Interviewer: What is the target, and where is its site?

Designer: It is a nucleotidyltransferase family protein from an Elusimicrobiota bacterium. The site spans strands, loops and helices, mixing acidic and hydrophobic patches. All structures and binding changes here are computed, not measured.

Interviewer: The target sequence is: MDLKHALQELVEGFAAREIDAALIGGFALGALGVPRSTMDIDFLVDGTALEKLESLMSGLGYRKEFATENVSQYLAAGEDGVEVDFIHAFRPVSVKMLKEAITVDIFGGGLKTKVLRPEDIIGLKVQAMVNNPDRKNRDSADIESLAANGSLDWERIAPYYSMFGMEKDFEALKGKYGGKR

The starting minibinder, of 69 residues, is: MSKLLKKLEKQARKVVEKINKKIKKTGKSDDKKLYKQLKKIFEKVEKNHGKKEVEKTKKNFYKSINYLV

The predicted pose of the binder on its target:
Amino acid sequence: MDLKHALQELVEGFAAREIDAALIGGFALGALGVPRSTMDIDFLVDGTALEKLESLMSGLGYRKEFATENVSQYLAAGEDGVEVDFIHAFRPVSVKMLKEAITVDIFGGGLKTKVLRPEDIIGLKVQAMVNNPDRKNRDSADIESLAANGSLDWERIAPYYSMFGMEKDFEALKGKYGGKR
Amino acid sequence: MSKLLKKLEKQARKVVEKINKKIKKTGKSDDKKLYKQLKKIFEKVEKNHGKKEVEKTKKNFYKSINYLV
Repeated sequence: MDLKHALQELVEGFAAREIDAALIGGFALGALGVPRSTMDIDFLVDGTALEKLESLMSGLGYRKEFATENVSQYLAAGEDGVEVDFIHAFRPVSVKMLKEAITVDIFGGGLKTKVLRPEDIIGLKVQAMVNNPDRKNRDSADIESLAANGSLDWERIAPYYSMFGMEKDFEALKGKYGGKR
Repeated sequence: MSKLLKKLEKQARKVVEKINKKIKKTGKSDDKKLYKQLKKIFEKVEKNHGKKEVEKTKKNFYKSINYLV
């Protein structure tokens, strides 16, 4: 099964089971107009829906390969090896990210899916860089690509940086991209 | 999976759980001891199981630390 068909089955399954989920990661960047090659499908998912999620993923032929309270990773059977990763939204900020996610058309209009706002994807990437310094170059490049791609709500982004004491990084980013239209 | 790798991953899980518990209580984790413990566990994974295995372990456990509130 290719990534397009896998994503379509997941999105349809979320809708059928009323699982609130929004695309993040490389596919989300692509959906927002920042082309990115990716082999994984990543979602932010309602943390109260994890039993429904496990049932859906099992029914679609995925096996859970890793899980903690905050994340889960599923791998499809077969040689294609499609991996689907979930971040579990439990806290008010991430629940708000899901609530305010936008619906976009992907694959030339063949599929509608929820995608996090670019400002919130930036927030997740700031956390990822703080947690794992090895990701700094990749995630910084993705953040700059998002900032270059369109107008951002800088007031929404600022708290994501200030919570980690990264006010200098925020001002540099905003100074570089904050006048773009 | 080897018995040693399973043991190291169980240790990493416990450290991450402690980090997340502090984040839930305070909104922050400034306990450098816990992050140092986690880093030492990853060093043991790399020494005993190689670079590919530690990159997988780091991905899984760093991703599980959740500050966004």

Take I65S with N66H. In the binder's tail, Ile65 and Asn66 touch target Asn131 and Asn70, respectively. Is my colleague right to expect poorer binding?

Designer: Yes, predicted binding is far poorer. No reliable pose emerges, and this design cannot separate the two replacements.

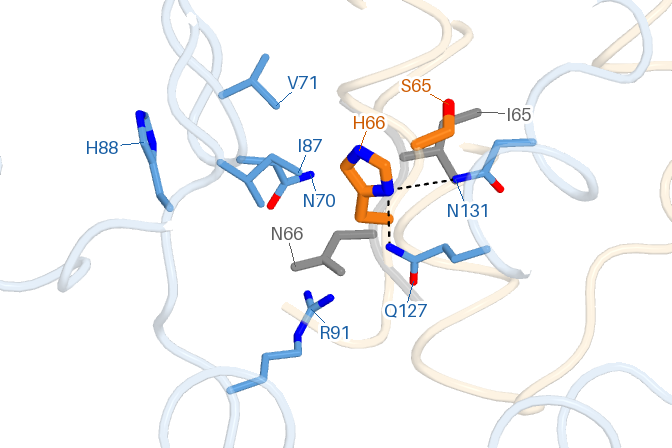
I65S and N66H near target Asn70 and Asn131, with old side chains gray, new ones orange and target residues blue. Each close-up shows one of several predicted models, with close polar atoms joined by dashes; some don't hold up in repeat predictions, and the text doesn't count them.

Interviewer: Binder Glu55 lies near the like-charged target Asp134, and binder Val69 grazes target Arg91. How does E55H with V69E look?

Designer: Poor; modelled binding deteriorates sharply. The binder has no dependable placement, so contacts cannot explain why.

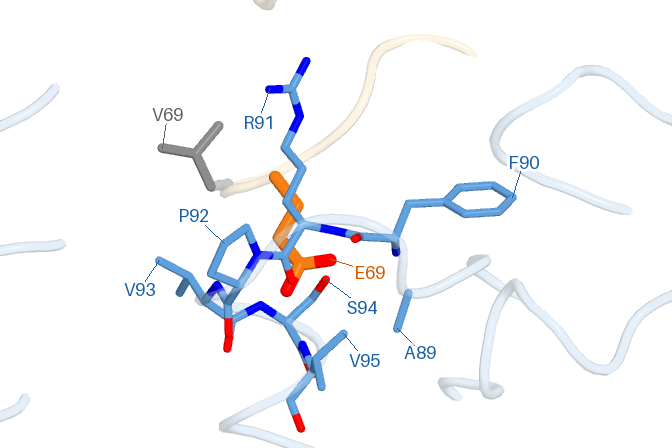
V69E laid onto the earlier pose, near target Phe90, Arg91 and Ser94.

Interviewer: Asn60, in the binder's third helix, touches target Phe66 and Gln73, while binder Asn66 meets target Asn70. Is binding worse or better with N60Q and N66G?

Designer: Better, the prediction says. Gln60 keeps both contacts, Gly66's backbone hydrogen-bonds to target Arg91, and binder Leu68 gains a backbone bond to target Ser94. Glycine's flexibility may help the tail settle, though either replacement could be responsible. Both enter the parent sequence, the base for further designs.

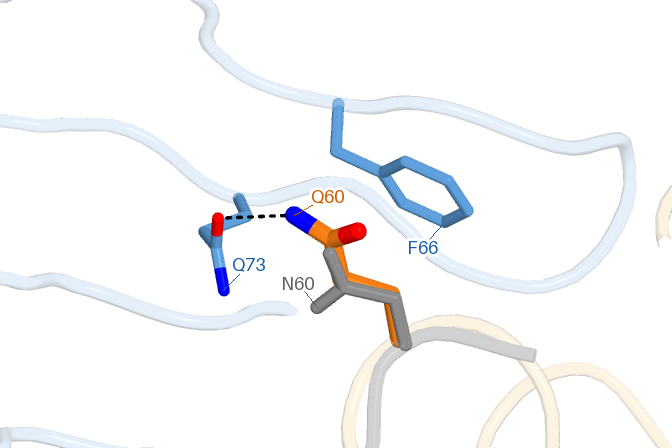
N60Q beside target Phe66 and Gln73.

Interviewer: Binder Tyr62 and Ile65 both rest against target Asn131 and bond to it through their backbones. Up, down, or flat: binding after Y62L with I65Q?

Designer: Far down in the prediction, with no trustworthy pose. Those side chains may hold the backbone in place for bonding.

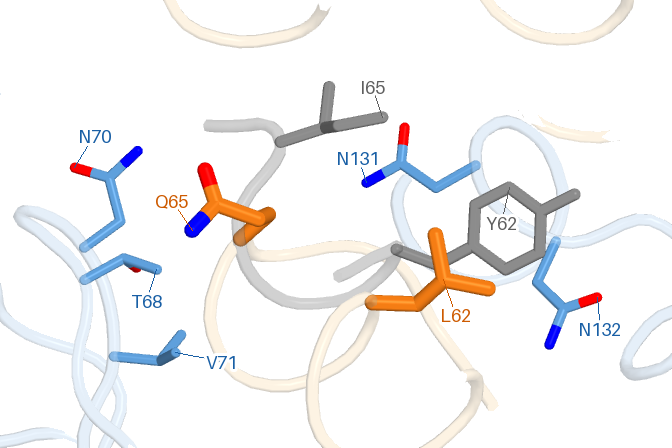
Y62L and I65Q laid onto the earlier pose, near target Asn131 and Asn132.

Interviewer: Does I65S alone, changing that same neighbor of target Asn131, bind more poorly than the parent sequence?

Designer: Yes, it is predicted to bind far more poorly, again without a convincing pose. Small, polar serine probably cannot supply isoleucine's packing.

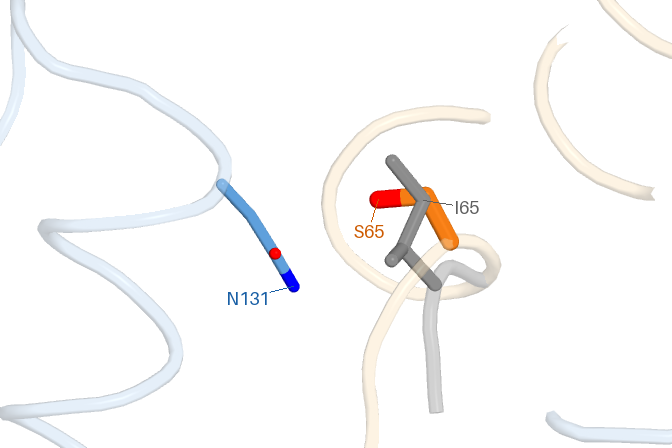
I65S beside target Asn131.

Interviewer: Binder Phe61 lies against target Phe66, and binder Tyr62 against target Asn131 and Asn132. How does F61I with Y62Q look?

Designer: Poor; computed binding falls steeply and the placement is uncertain. Losing two aromatic rings may remove broad packing surfaces, but their separate roles are unresolved.

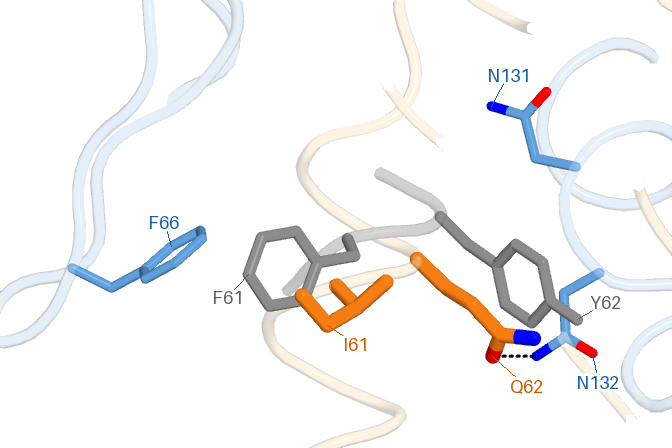
F61I and Y62Q with target Phe66, Asn131 and Asn132.

Interviewer: Binder Lys63 forms salt bridges with target Asp42 and Asp85, and binder Gly66 bonds to target Arg91. Worse or better with K63R and G66S?

Designer: Most likely neither, as modelled. Those interactions persist and Ser66 touches target Asn70, but binder Lys24 loses its bridge to target Glu69. Gains and losses may cancel. The parent sequence stays.

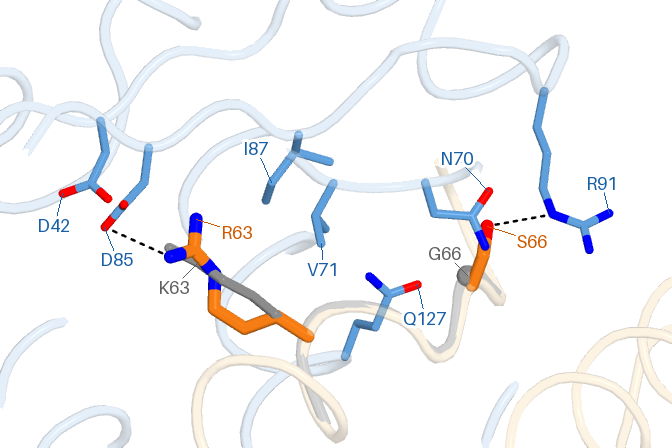
K63R and G66S with target Asp42, Asn70, Asp85 and Arg91.

Interviewer: The binder's terminal Val69 now touches target Ile87 and Ser94, with a backbone bond to Arg91. Up, down, or flat after V69T?

Designer: Predicted binding goes up. Thr69 keeps the packing and bonds backbone to backbone with target Phe90. Target Asn70 gains a bond from binder Asn20 and loses one from binder Ser64. Threonine, shaped like valine but with a hydroxyl, may suit this partly polar spot. It joins the parent sequence.

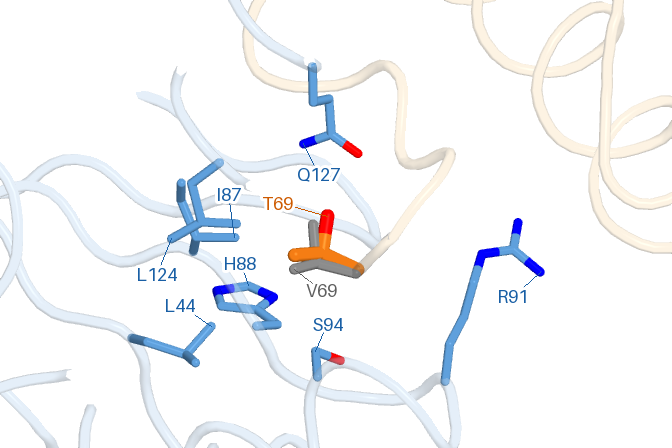
V69T among target Ile87, Arg91 and Ser94.

Interviewer: Lys24, in the binder's first helix, pairs with target Glu69, and binder Gly66 still bonds to target Arg91. Does K24D with G66Y weaken binding, as my colleague thinks?

Designer: Yes, in the prediction. Asp24 pairs with target Arg91 instead, and Tyr66 lies against target Asn70, Phe90 and Arg91. The tail gains backbone bonds, but binder Asn20 loses its hydrogen bond. The contacts alone do not explain the decline.

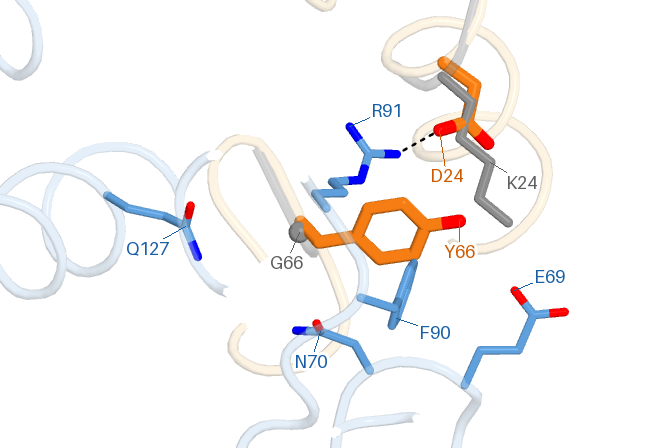
K24D and G66Y with target Glu69, Asn70, Phe90 and Arg91.

Interviewer: Tyr35, in the binder's second helix, only brushes target Asn131, while binder Lys63 bridges target Asp42 and Asp85. How does Y35F with K63R look?

Designer: Promising: computed binding improves, and both are carried forward. Phe35 remains peripheral. Arg63 keeps both bridges and reaches target Ile87, while binder Tyr67 gains a backbone bond to target Arg91. Arginine's broad charged group may fit well, but it brings no gain alongside G66S, so neither replacement gets sole credit.

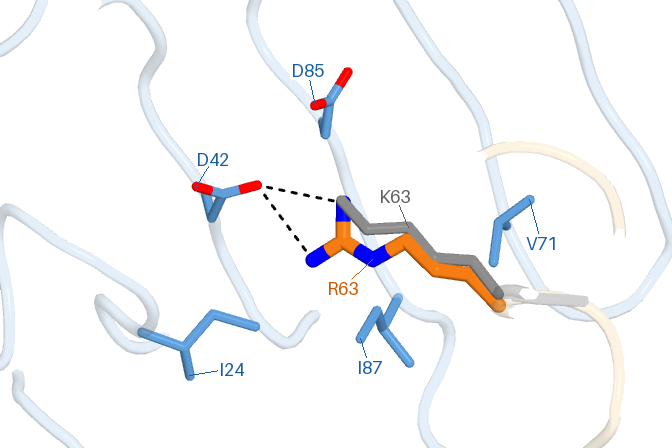
K63R with target Asp42, Asp85 and Ile87.

Interviewer: Binder Lys59 pairs with target Asp40, Glu83 and Asp85. Does binding get worse or better with K59Y?

Designer: Most likely neither, by the prediction. Tyr59 touches and hydrogen-bonds to target Asp85, which loses its bridge to binder Arg63. That packing and a new bond from binder Thr69 to target Gln127 may offset the lost charge pairs. Lys59 stays.

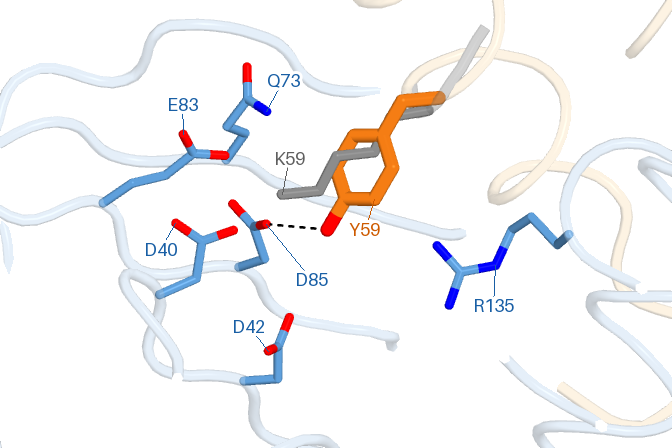
K59Y near target Asp40, Glu83 and Asp85.

Interviewer: Binder Tyr67 nestles against target Gln127, Asn131 and Phe164. Up, down, or flat after Y67Q?

Designer: Down, as modelled. Gln67 retains the backbone bonds but packs only against target Phe164, suggesting that the ring's breadth matters.

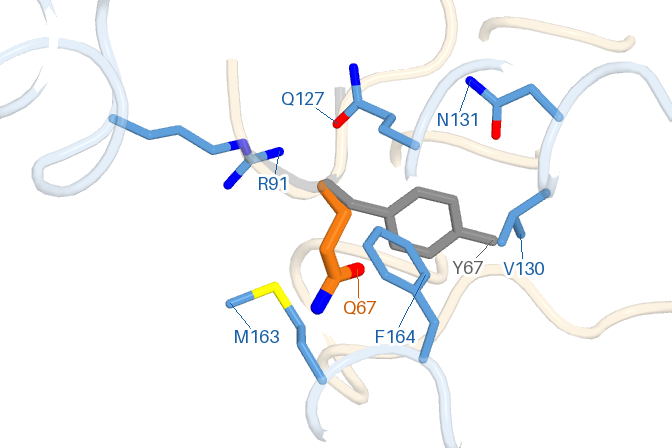
Y67Q with target Gln127, Asn131 and Phe164.

Interviewer: Binder Gln60 touches target Phe66 and Gln73; binder Leu68 sits among target Val93, Gly123, Gln127, Tyr160 and Met163. Is binding poorer with Q60F and L68D?

Designer: Yes, it is expected to be far poorer. Asp68 leaves that pocket for target Arg91, plausibly because burying a charge is costly. Phe60 spreads along the target's strands but loses the Gln73 bond, so it may contribute too.

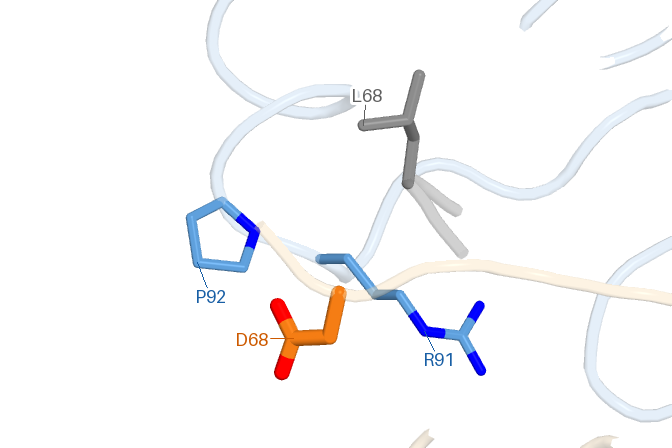
L68D near target Arg91 and Pro92, with the old binder laid onto the new pose.

Interviewer: How does I65L look, where the binder's isoleucine meets target Asn131?

Designer: Poor; predicted binding deteriorates. Leu65 makes the same contacts, although binder Ser64 displaces Asn20 as a bonding partner of target Asn70. Isoleucine's branching may matter, but the contacts do not settle it.

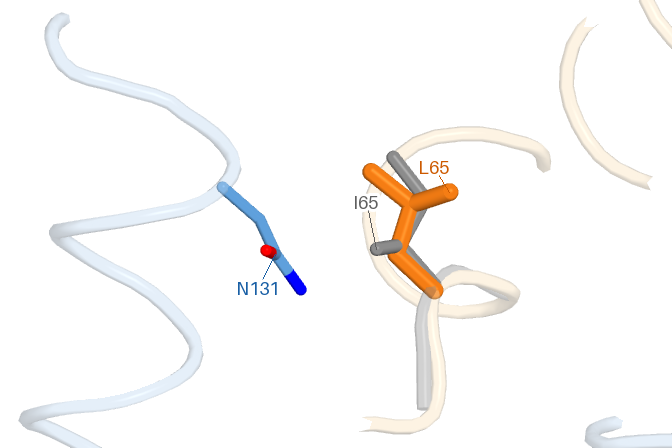
I65L beside target Asn131.

Interviewer: Binder Gln60 touches target Phe66 and hydrogen-bonds to target Gln73. Worse or better with Q60I?

Designer: Worse, the prediction says. Ile60 keeps only the Phe66 contact, probably because its hydrocarbon side chain cannot make that bond.

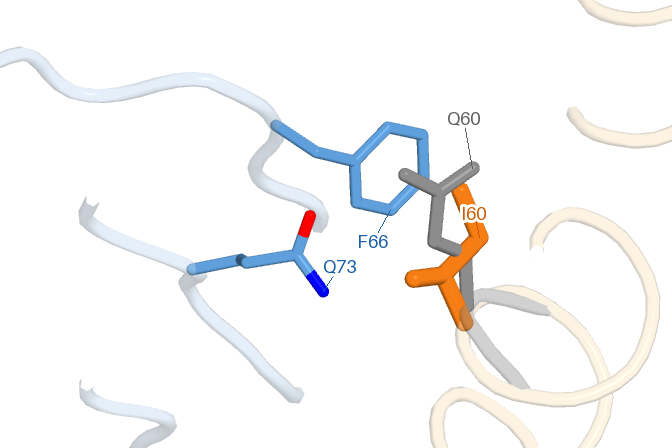
Q60I beside target Phe66 and Gln73.

Interviewer: Which design is best overall?

Designer: The one combining Y35F, N60Q, K63R, N66G and V69T. It has a confidently modelled interface and far better predicted binding than the start. Its sequence is: MSKLLKKLEKQARKVVEKINKKIKKTGKSDDKKLFKQLKKIFEKVEKNHGKKEVEKTKKQFYRSIGYLT

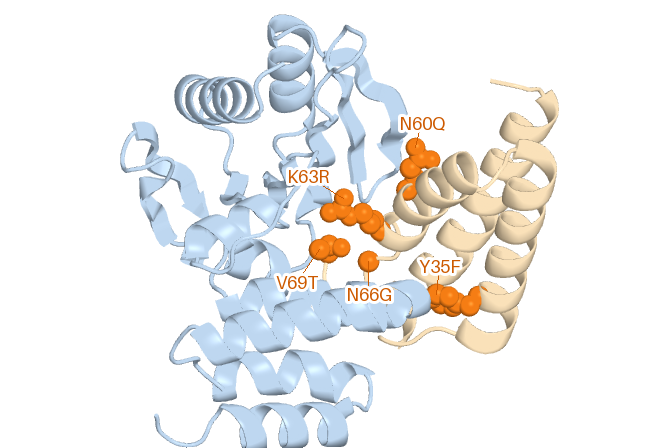
The final complex, target pale blue and binder pale orange, with side chains that differ from the start as orange spheres.

Interviewer: What does this target want from a binder?

Designer: The predictions favor an interface carried by the binder's third helix and tail. On the helix, they favor glutamine at 60 for target Gln73, retaining the aromatic pair at 61 and 62, and a positive side chain at 63 facing the target's aspartates. Position 59 accepts lysine or tyrosine.

In the tail, they favor isoleucine at 65, a small residue at 66, tyrosine at 67, pocket-filling leucine at 68 and threonine at 69. They disfavor serine or even leucine at 65, isoleucine at 60 and glutamine at 67. Acidic residues at 68 and 69 also look worth avoiding, though that advice, like the preferences at 61, 62, 63 and 66, rests on paired replacements.